# Reading a Basic, Greasy Groove: Mutations in an Antibody Against a Winged Helix Domain

Let me open with the chemical problem. Our target was a winged helix DNA-binding domain-containing protein from Ignicoccus, and the chosen site mixed two kinds of surface. Exposed aromatic and aliphatic side chains wanted greasy partners, while the lysines and arginines around them wanted acids or hydrogen bonds. A binder had to serve both at once.

Nobody measured binding here: every structure and every effect I describe came out of a prediction model.

Target sequence: MAILLYLAAKGEVKFKTLCKDLKLTPGNAWSHLEKLQREGLIEMKRELPITGSKVSVRLTKKGYERADEILKVISELSNLRYLLSGALEGSEGSEGD

The binder was an antibody Fv, numbered sequentially along each chain.

Starting design, heavy-chain then light-chain: VH: QVQLVQSGAEVKKPGSSVKVSCKASGGSISNYLISWVRQAPGQGLEWMGWIVRALDATNYAQKFQGRVIITADESSNTAYMELNSLKSEDTAVYYCAKNASSDPNDPMALMTAEFGIWGQGTMVTVSS VL: DIVLTQTPLSLPVSLGDQASISCRSSQSVVDSGGNSRLHWYLQKPGQSPKLLIYKVSNRFSGVPDRFSGSGSGTDFTLKISRVEAEDLGVYFCSQDDYDLDVTFGAGTKLELK

Structure prediction before any mutation:
């Protein structure tokens, strides 16, 4: 989930950059990306392997669609939490917007 | 045909460091997972870590975290393992090994740690 | 850490015998693709280890068909249908978990009676 949203925001990134930005170990990041690629949500590629080019990662069309679905759910949950926070405002007032 | 040739035997004092080289031929090190595995006399195999240049990534066994540095130099087609703060318990044969998969056009083939090609080993003796 | 337990630690045989070596993992070695990431190596005296079997049952290039691997879950077996002199040495199982942290079993020495 976090990887899909990250890639939706960043576009195509190098594997090392993804690990750094998401604070993932290389083995852990690879395991997640392998699963996502098997699901058709991302692709990993090297432009010129013979020249030592580095692996990059991007969303597929299906991956962007899944990221949009996740963002819609997050938006709906945020709206629900906001409405519940407003309903509780008179007693607690702990969460703002 | 891929081959891995390691640097020669070393004798070291406790507290010093050692840097073992592993030169690849028959292919580019940038397309491999290169792992370092050691074997103390009469003992089993102990994984130390790996490097994958295509990912700019290293991974170290917890036991060696902070003491081991694994690097690779693409221009010389050579990987290196440096072990710091040596103790007598570090006396072992140190192997480099390459993963069996090596399809440079398939990134999914990069990250498999079944070791199909091994270097000849480098004996490192730590004694006072 | 995933611990691999090999049994027996020593396996005396006569040439021509069938040999069977067990490797048990402390937890599943199945990756997200459904593959058990368990591998077998042979180390002959004075030599580097050599890959025999990868992912449970796949023979590596040049490995004779008298070697076979099997197993699932946490229990894995290497079999040699007819032991030859060149098969003597120490057999190690290994795994690389989904984070690609590698561990080895302690080894099984295949030796003549």
């Amino acid at each position: 989930m976090a990887i899909l949203l990250y890639l939706a925001a960043k576009g195509e990134v190098k594997f090392k950059t993804l690990c750094k930005d998401l604070k993932l170990t290389p083995g852990n990041a690879w395991s997640h990306l392998e699963k996502l690629q098997r699901e058709g949500l991302i692709e990993m590629k090297r432009e010129l392997p013979i020249t030592g080019s580095k692996v990059s990662v991007r969303l597929t069309k299906k991956g962007y669609e899944r990221a949009d679905e996740i963002l819609k759910v997050i938006s709906e949950l945020s709206n629900l939490r906001y409405l519940l926070s407003g309903a509780l405002e008179g007693s607690e007032g702990s969460e703002g917007d | 045909q891929v081959q891995l040739v390691q640097s020669g035997a070393e004798v070291k004092k406790p507290g010093s460091s050692v840097k073992v080289s592993c030169k690849a031929s028959g292919g580019s090190i940038s397309n491999y997972l290169i792992s370092w595995v050691r074997q103390a006399p009469g003992q089993g195999l102990e994984w130390m870590g790996w490097i994958v240049r295509a990912l700019d990534a290293t991974n170290y066994a917890q036991k060696f975290q902070g003491r081991v540095i694994i690097t690779a130099d693409e221009s010389s087609n050579t990987a290196y393992m440096e072990l710091n703060s040596l103790k007598s318990e570090d006396t072992a044969v140190y192997y480099c090994a390459k993963n069996a998969s090596s399809d440079p056009n398939d990134p999914m083939a990069l990250m498999t740690a079944e070791f199909g090609i091994w270097g000849q080993g480098t004996m490192v003796t730590v004694s006072s | 850490d995933i611990v691999l337990t090999q049994t027996p630690l020593s396996l005396p045989v006569s040439l021509g015998d069938q040999a069977s070596i067990s490797c048990r993992s402390s937890q599943s070695v199945v990756d997200s693709g459904g593959n058990s990431r368990l591998h077998w190596y042979l180390q002959k005296p004075g030599q580097s280890p050599k890959l025999l079997i990868y992912k449970v049952s796949n023979r590596f290039s040049g490995v004779p068909d008298r070697f076979s691997g099997s197993g699932s879950g946490t229990d894995f077996t290497l079999k040699i249908s007819r032991v030859e002199a060149e098969d003597l040495g120490v057999y190690f199982c290994s795994q690389d978990d989904y984070d690609l942290d590698v561990t080895f079993g302690a080894g099984t020495k295949l030796e003549l009676k």

In the starting model, heavy-chain L55 packed on target F15, W30 and V55, and heavy-chain D56 formed a salt bridge with target K54. CDR-H3 covered target W30 and M44, while light-chain Y98 and L100 reached target S31 and W30. That was our first reference.

## Heavy-chain P104K

The first candidate carried one mutation in CDR-H3, P104K. It was predicted to be damaging, and the reference stayed. The proline had only grazed target R46 and P49, and the lysine was not placed with confidence. A likely reason is charge: a lysine beside R46 puts positive next to positive.

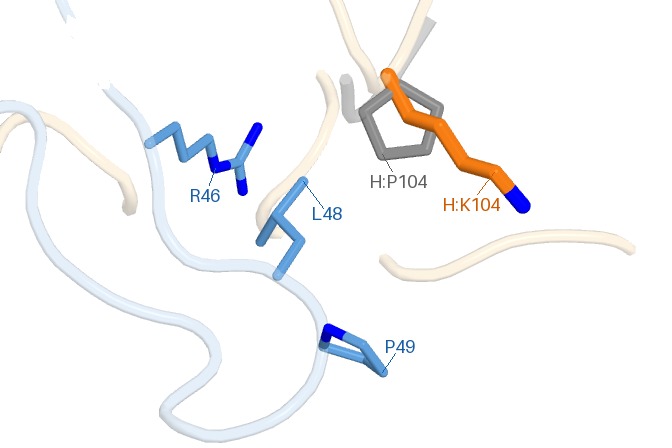
Heavy-chain P104K near target R46, L48 and P49, with the old side chain in gray, the new one in orange and the target's residues in blue. Here and below, any dashes link polar atoms that lie close in one sampled model; some don't hold up in repeat predictions, and the text doesn't count them.

## Heavy-chain L110S with light-chain S32D

Next came L110S in CDR-H3 together with S32D in CDR-L1. The pair ranked far lower, so the reference held. Heavy-chain L110 had made only slight contact with target R46 and V55, while light-chain S32 had hydrogen-bonded to target R38. Neither replacement was modelled confidently. An acid near R38 looks sensible on charge alone, so the contacts don't explain the size of the loss, or which mutation caused it.

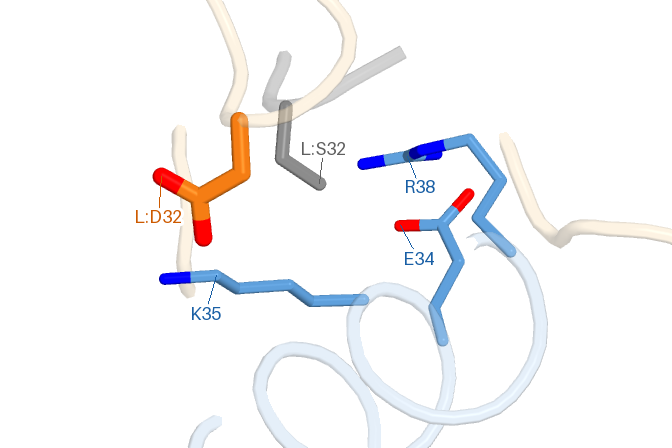
Light-chain S32D near target E34, K35 and R38.

## Heavy-chain P104A

Back to position 104, this time with alanine. The mutation was predicted to be tolerated, with no real change in rank, and it was not carried forward. The alanine's backbone hydrogen-bonded to target R46, where the proline had made only light contact. Being small and uncharged, alanine probably avoided the repulsion suspected for lysine.

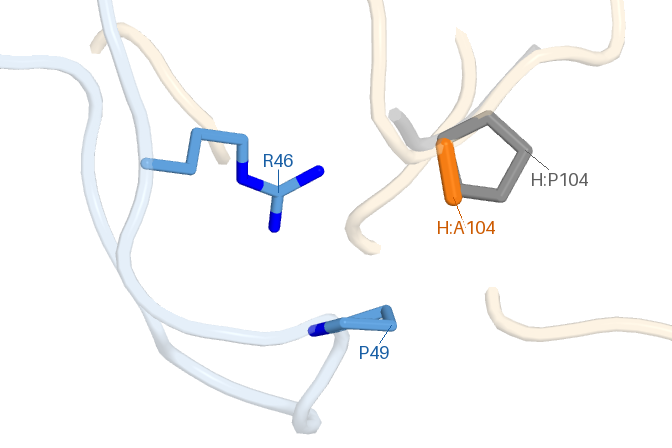
Heavy-chain P104A near target R46 and P49.

## Light-chain D101P

This candidate changed one CDR-L3 residue, D101P. It was expected to help, by a plain margin, and became the new reference. Neither the aspartate nor the proline steadily touched the target, so any benefit was indirect. Nearby, light-chain Y98 now packed on target G27 and W30, and light-chain D99 hydrogen-bonded to the backbone of N28. The light-chain S32 bond to R38 disappeared. How the proline brought this about, the contacts don't say.

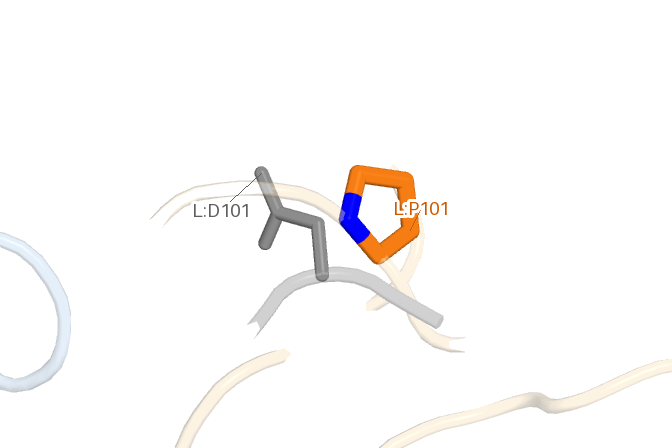
Light-chain D101P, with no target residue close enough to be drawn.

## Heavy-chain R53F, D56G and P104E

Three heavy-chain mutations came together: R53F and D56G in CDR-H2, and P104E in CDR-H3. A large predicted loss followed, and the reference stayed. Before, R53 had made a backbone hydrogen bond to target K54 despite their like charges, and D56 had bridged K54 and packed on K16. None of the new residues had a confident position. Glycine cannot replace the aspartate's charge, which may have contributed, but the three effects can't be separated.

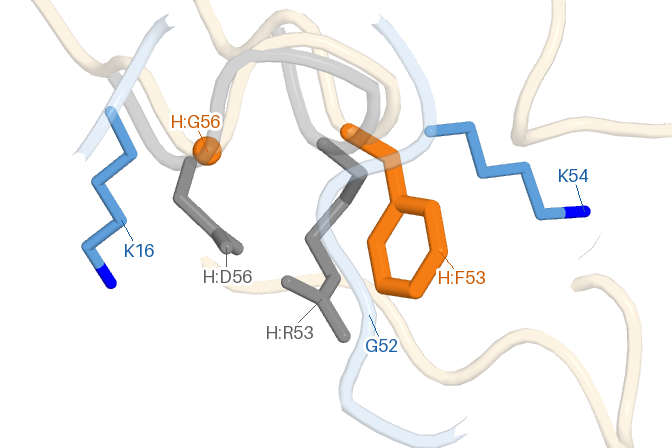
Heavy-chain R53F and D56G near target K16, G52 and K54.

## Heavy-chain L55G

Here a single CDR-H2 mutation, L55G, stood alone. It was predicted to be severely damaging, and the reference was kept. The leucine had packed on target F15, W30 and V55; the glycine had no reliable placement. With no side chain, glycine probably left that greasy cluster uncovered.

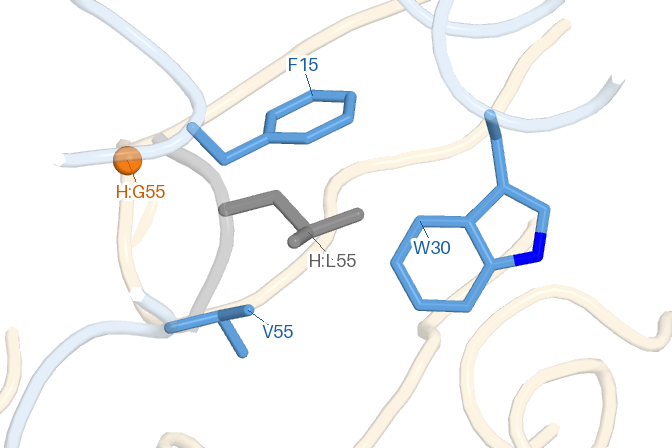
Heavy-chain L55G laid onto the earlier design's pose, near target F15, W30 and V55.

## Heavy-chain P107I and M108Y with light-chain S36N

This candidate joined two neighbors in CDR-H3, P107I and M108Y, with S36N in CDR-L1. The modelled interaction got stronger, and all three mutations passed into the new reference. Heavy-chain I107 kept the proline's packing on target M44 and K45 and added R46 and V55. Heavy-chain Y108 gave up E34, kept Q37, and gained packing on M44 plus a hydrogen bond to its backbone. Light-chain N36 touched nothing steadily. Tyrosine can pack and hydrogen-bond at once, which may have helped, though no variant isolated it.

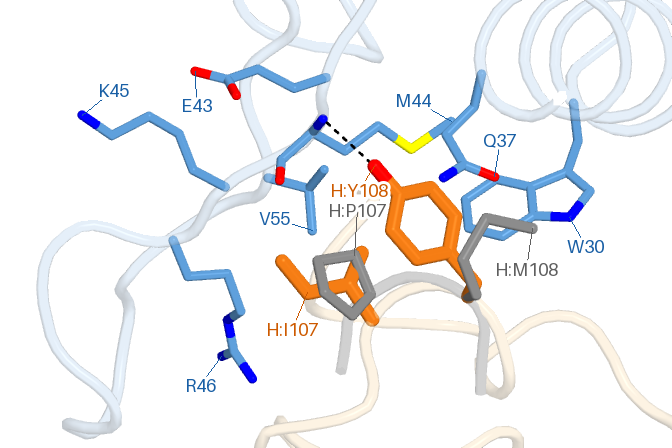
Heavy-chain P107I and M108Y near target W30, Q37, E43, M44, K45, R46 and V55.

## Heavy-chain A54Y and I107W

Two larger aromatics arrived together, A54Y in CDR-H2 and I107W in CDR-H3. The candidate ranked far lower, and the reference stood. That is striking, because heavy-chain W107 touched more of the target, adding W30 and Q37. But heavy-chain Y54 lost the backbone pairing that A54 had made with target V55, and heavy-chain D56 swapped its salt bridge from K54 to K16. The added bulk may have disturbed CDR-H2.

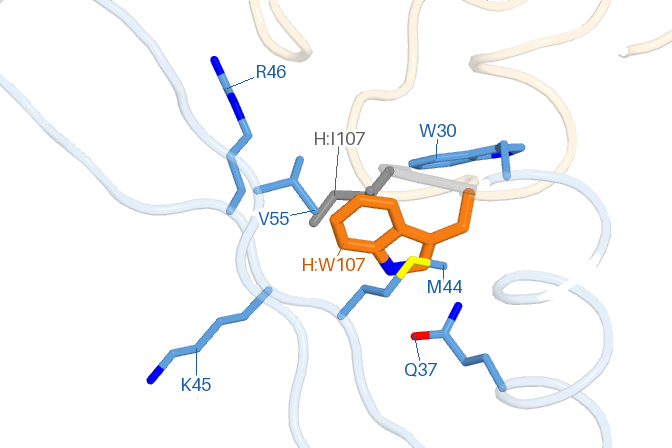
Heavy-chain I107W, with the old binder laid onto the new pose, near target W30, Q37, M44, K45, R46 and V55.

## Heavy-chain A54L and Y108F

Position 54 returned with leucine, alongside Y108F in CDR-H3. Together they were expected to hurt badly, and the reference didn't move. Neither new side chain was confidently placed. Phenylalanine keeps the ring but has no hydroxyl, so it could not repeat the side-chain hydrogen bond to the M44 backbone. How much of the loss belonged to A54L remains open.

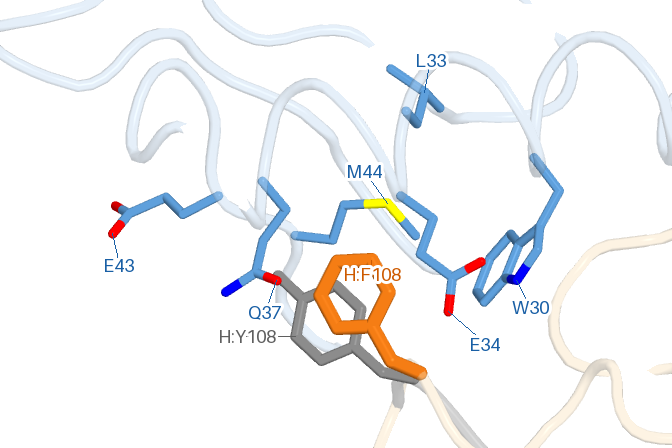
Heavy-chain Y108F near target W30, L33, E34, Q37, E43 and M44.

## Heavy-chain Y108K with light-chain S32Q and D99L

Now Y108K in CDR-H3 joined two light-chain mutations, S32Q in CDR-L1 and D99L in CDR-L3. The result was another large predicted loss, with the reference unchanged. All three replacements lacked a trustworthy pose. Light-chain D99 had hydrogen-bonded to the backbone of target N28, something a leucine side chain cannot do. That is one plausible cause among three.

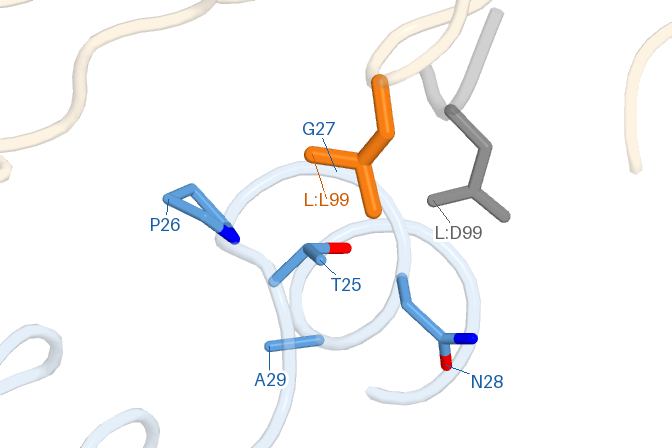
Light-chain D99L laid onto the earlier design's pose, near target T25, P26, G27, N28 and A29.

## Heavy-chain S30T and R53Y

This pair sat in CDR-H1 and CDR-H2, S30T and R53Y. It was predicted to be advantageous, and both mutations entered the new reference. Heavy-chain T30 kept its backbone hydrogen bond to target R46 and added packing and a side-chain bond at G52. Heavy-chain Y53 kept the backbone bond to K54 and packed on G52 and K54. A salt bridge from heavy-chain E74 to K54 was lost. Removing arginine's positive charge from beside K54 probably helped, though the two mutations weren't separated.

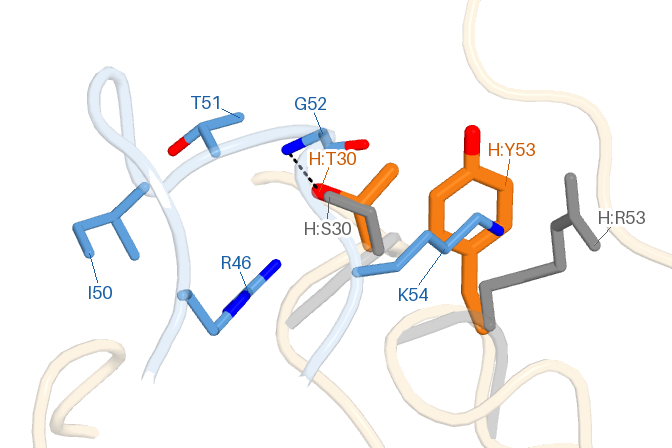
Heavy-chain S30T and R53Y near target R46, I50, T51, G52 and K54.

## Heavy-chain D56S and I107V with light-chain S32R

The next candidate combined D56S, I107V and light-chain S32R. It ranked lower, and the reference stayed. Heavy-chain V107 packed on the same four target residues as isoleucine. Heavy-chain S56 still hydrogen-bonded to K54 but, being uncharged, could not keep the salt bridge, a likely contributor. Light-chain R32 turned to target S31 and H32.

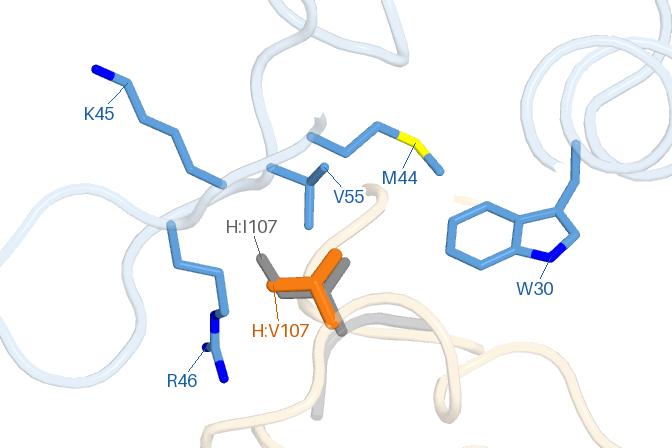
Heavy-chain I107V near target W30, M44, K45, R46 and V55.

## Heavy-chain M111A with light-chain S32Q

Then M111A in CDR-H3 was paired with S32Q in CDR-L1. The pair was predicted to be heavily damaging and was not adopted. Heavy-chain A111 still touched target W30, light-chain Q32 packed on S31, and heavy-chain D56 even gained a salt bridge with K16. Alanine's smaller side chain presumably covers less of the tryptophan, but the contacts alone don't account for so large a drop.

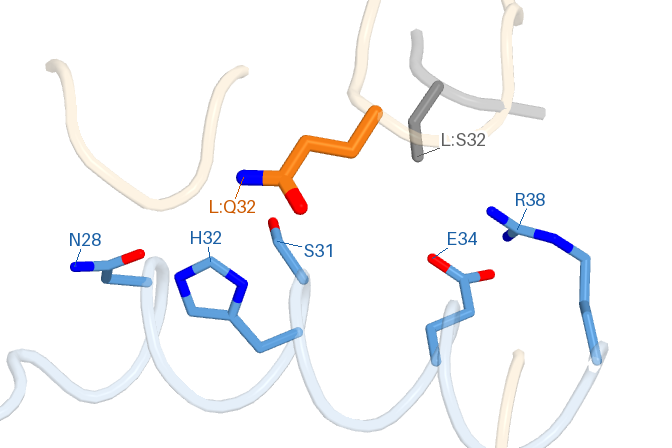
Light-chain S32Q near target N28, S31, H32, E34 and R38.

## Heavy-chain Y53D with light-chain Y98H

Here Y53D in CDR-H2 met Y98H in CDR-L3. The modelled interaction got weaker, and the reference was retained. Heavy-chain D53 did form a salt bridge with target K54, but the packing on G52 and K54 went. Light-chain H98 kept G27 and W30 while losing S31 and the hydrogen bond to E34. The new charge pair evidently didn't offset the combined losses.

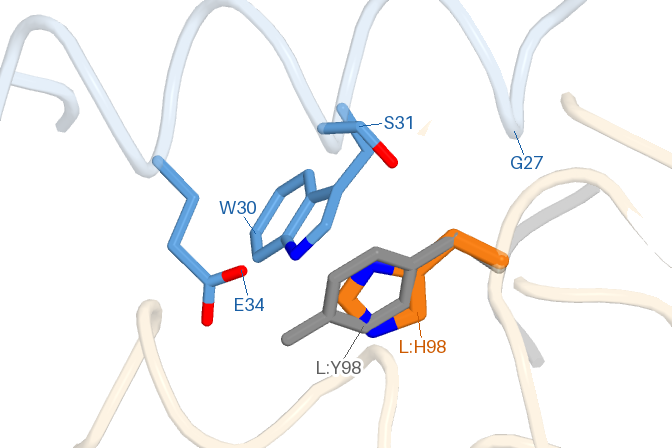
Light-chain Y98H near target G27, W30, S31 and E34.

## Heavy-chain L55I, P104G and I107M

Three heavy-chain mutations followed: L55I, P104G and I107M. They ranked far lower as a set, leaving the reference in place. Yet I55 and M107 touched the same target residues as their predecessors, and heavy-chain L110 gained packing on W30. Only the faint contact of P104 with R46 vanished. The contacts don't explain this one.

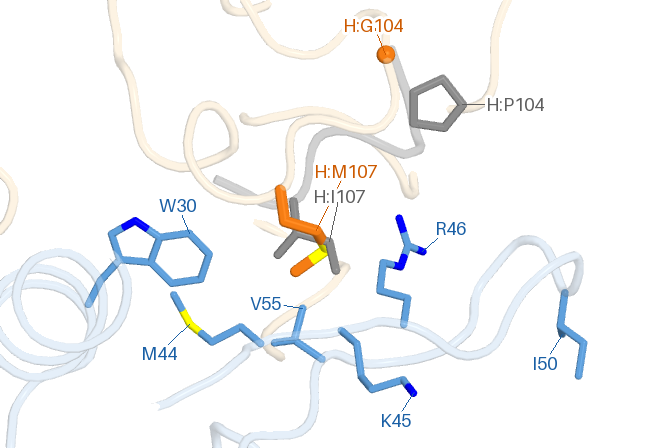
Heavy-chain I107M and P104G near target W30, M44, K45, R46, I50 and V55.

## Heavy-chain N31Y and L55F with light-chain Y98R

This candidate placed N31Y in CDR-H1, L55F in CDR-H2 and Y98R in CDR-L3. It was expected to hurt severely, and the reference remained. None of the three was confidently modelled. The residues replaced had hydrogen-bonded to target R46, packed on F15, W30 and V55, and bonded to E34, respectively. Arginine could in principle pair with E34, so charge offers no simple explanation.

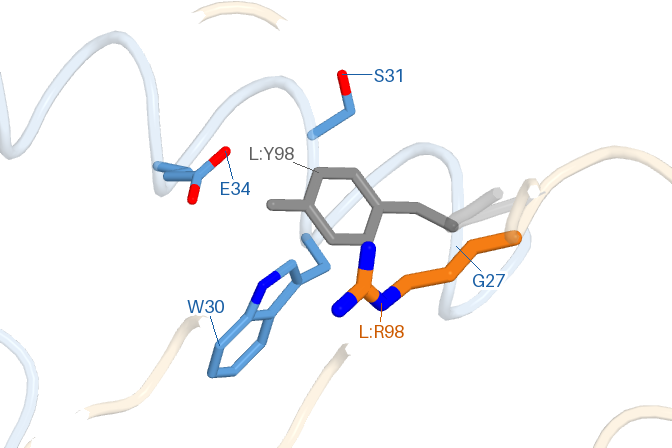
Light-chain Y98R laid onto the earlier design's pose, near target G27, W30, S31 and E34.

## Heavy-chain Y108W with light-chain G33L

Two larger side chains came next, Y108W in CDR-H3 and G33L in CDR-L1. The prediction barely shifted, so the reference was not replaced. Heavy-chain W108 packed widely, on target W30, L33, E34, Q37, I42 and M44, but lost the bond to the M44 backbone. Light-chain L33 packed on E34, K35 and R38. Perhaps the wider aromatic surface made up for the lost hydrogen bond.

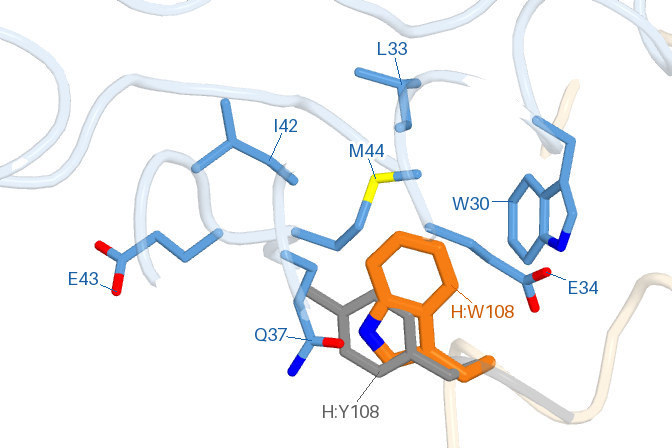
Heavy-chain Y108W near target W30, L33, E34, Q37, I42, E43 and M44.

## Heavy-chain N31R, A54M and Y108L

This candidate changed three heavy-chain loops with N31R, A54M and Y108L. A large predicted loss resulted, and the reference stood. Heavy-chain R31 sat near target R46, like charge against like, a probable penalty. M54 kept its backbone pairing with V55, and L108 packed on E34, Q37 and R38 but lost the M44 bond. Contacts from heavy-chain T30 to R46 and G52 also weakened.

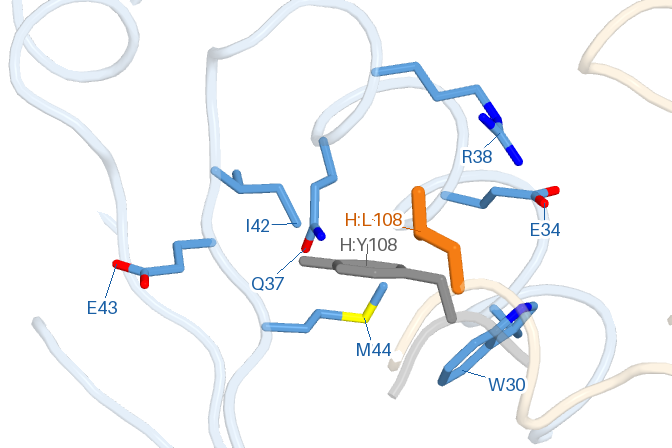
Heavy-chain Y108L near target W30, E34, Q37, R38, I42, E43 and M44.

## The Design That Stood at the End

The best design overall was the reference set by S30T and R53Y, which also carried light-chain D101P and S36N and heavy-chain P107I and M108Y. It ranked far above the start, with a moderately confident predicted interface.

Final design, heavy-chain then light-chain: VH: QVQLVQSGAEVKKPGSSVKVSCKASGGSITNYLISWVRQAPGQGLEWMGWIVYALDATNYAQKFQGRVIITADESSNTAYMELNSLKSEDTAVYYCAKNASSDPNDIYALMTAEFGIWGQGTMVTVSS VL: DIVLTQTPLSLPVSLGDQASISCRSSQSVVDSGGNNRLHWYLQKPGQSPKLLIYKVSNRFSGVPDRFSGSGSGTDFTLKISRVEAEDLGVYFCSQDDYDLPVTFGAGTKLELK

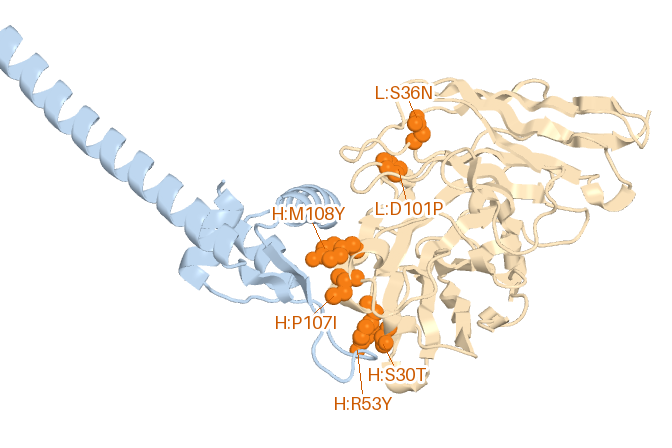
The whole final complex, with the target in pale blue, the binder in pale orange and the side chains that differ from the start as orange spheres.

## What This Target Wants From a Binder

The predictions favor a greasy side chain at heavy-chain 55, against target F15, W30 and V55. Glycine alone was severely damaging there; isoleucine and phenylalanine failed only in company, so leucine is the safest choice rather than a proven optimum.

Beside it, they favor an acid at heavy-chain 56 for target K54, and tyrosine at 53, although both lessons rest on combined mutations. Alanine at 54 looks worth keeping, since every larger residue tried there belonged to a candidate that fell far.

In CDR-H3, isoleucine at 107 and tyrosine at 108 suit the stretch around target M44. Tryptophan at 108 was tolerated alongside a second mutation, while phenylalanine, lysine and leucine appeared only in losing sets. More contact did not guarantee a better rank, as tryptophan at 107 showed.

Near target R46, the predictions favor threonine at heavy-chain 30 and asparagine at 31, and they advise against adding positive charge: lysine at 104 hurt by itself, where alanine was neutral. On the light-chain, they favor keeping Y98 and D99 facing the stretch from target T25 to E34, with proline at 101, the one gain that a single mutation earned by itself.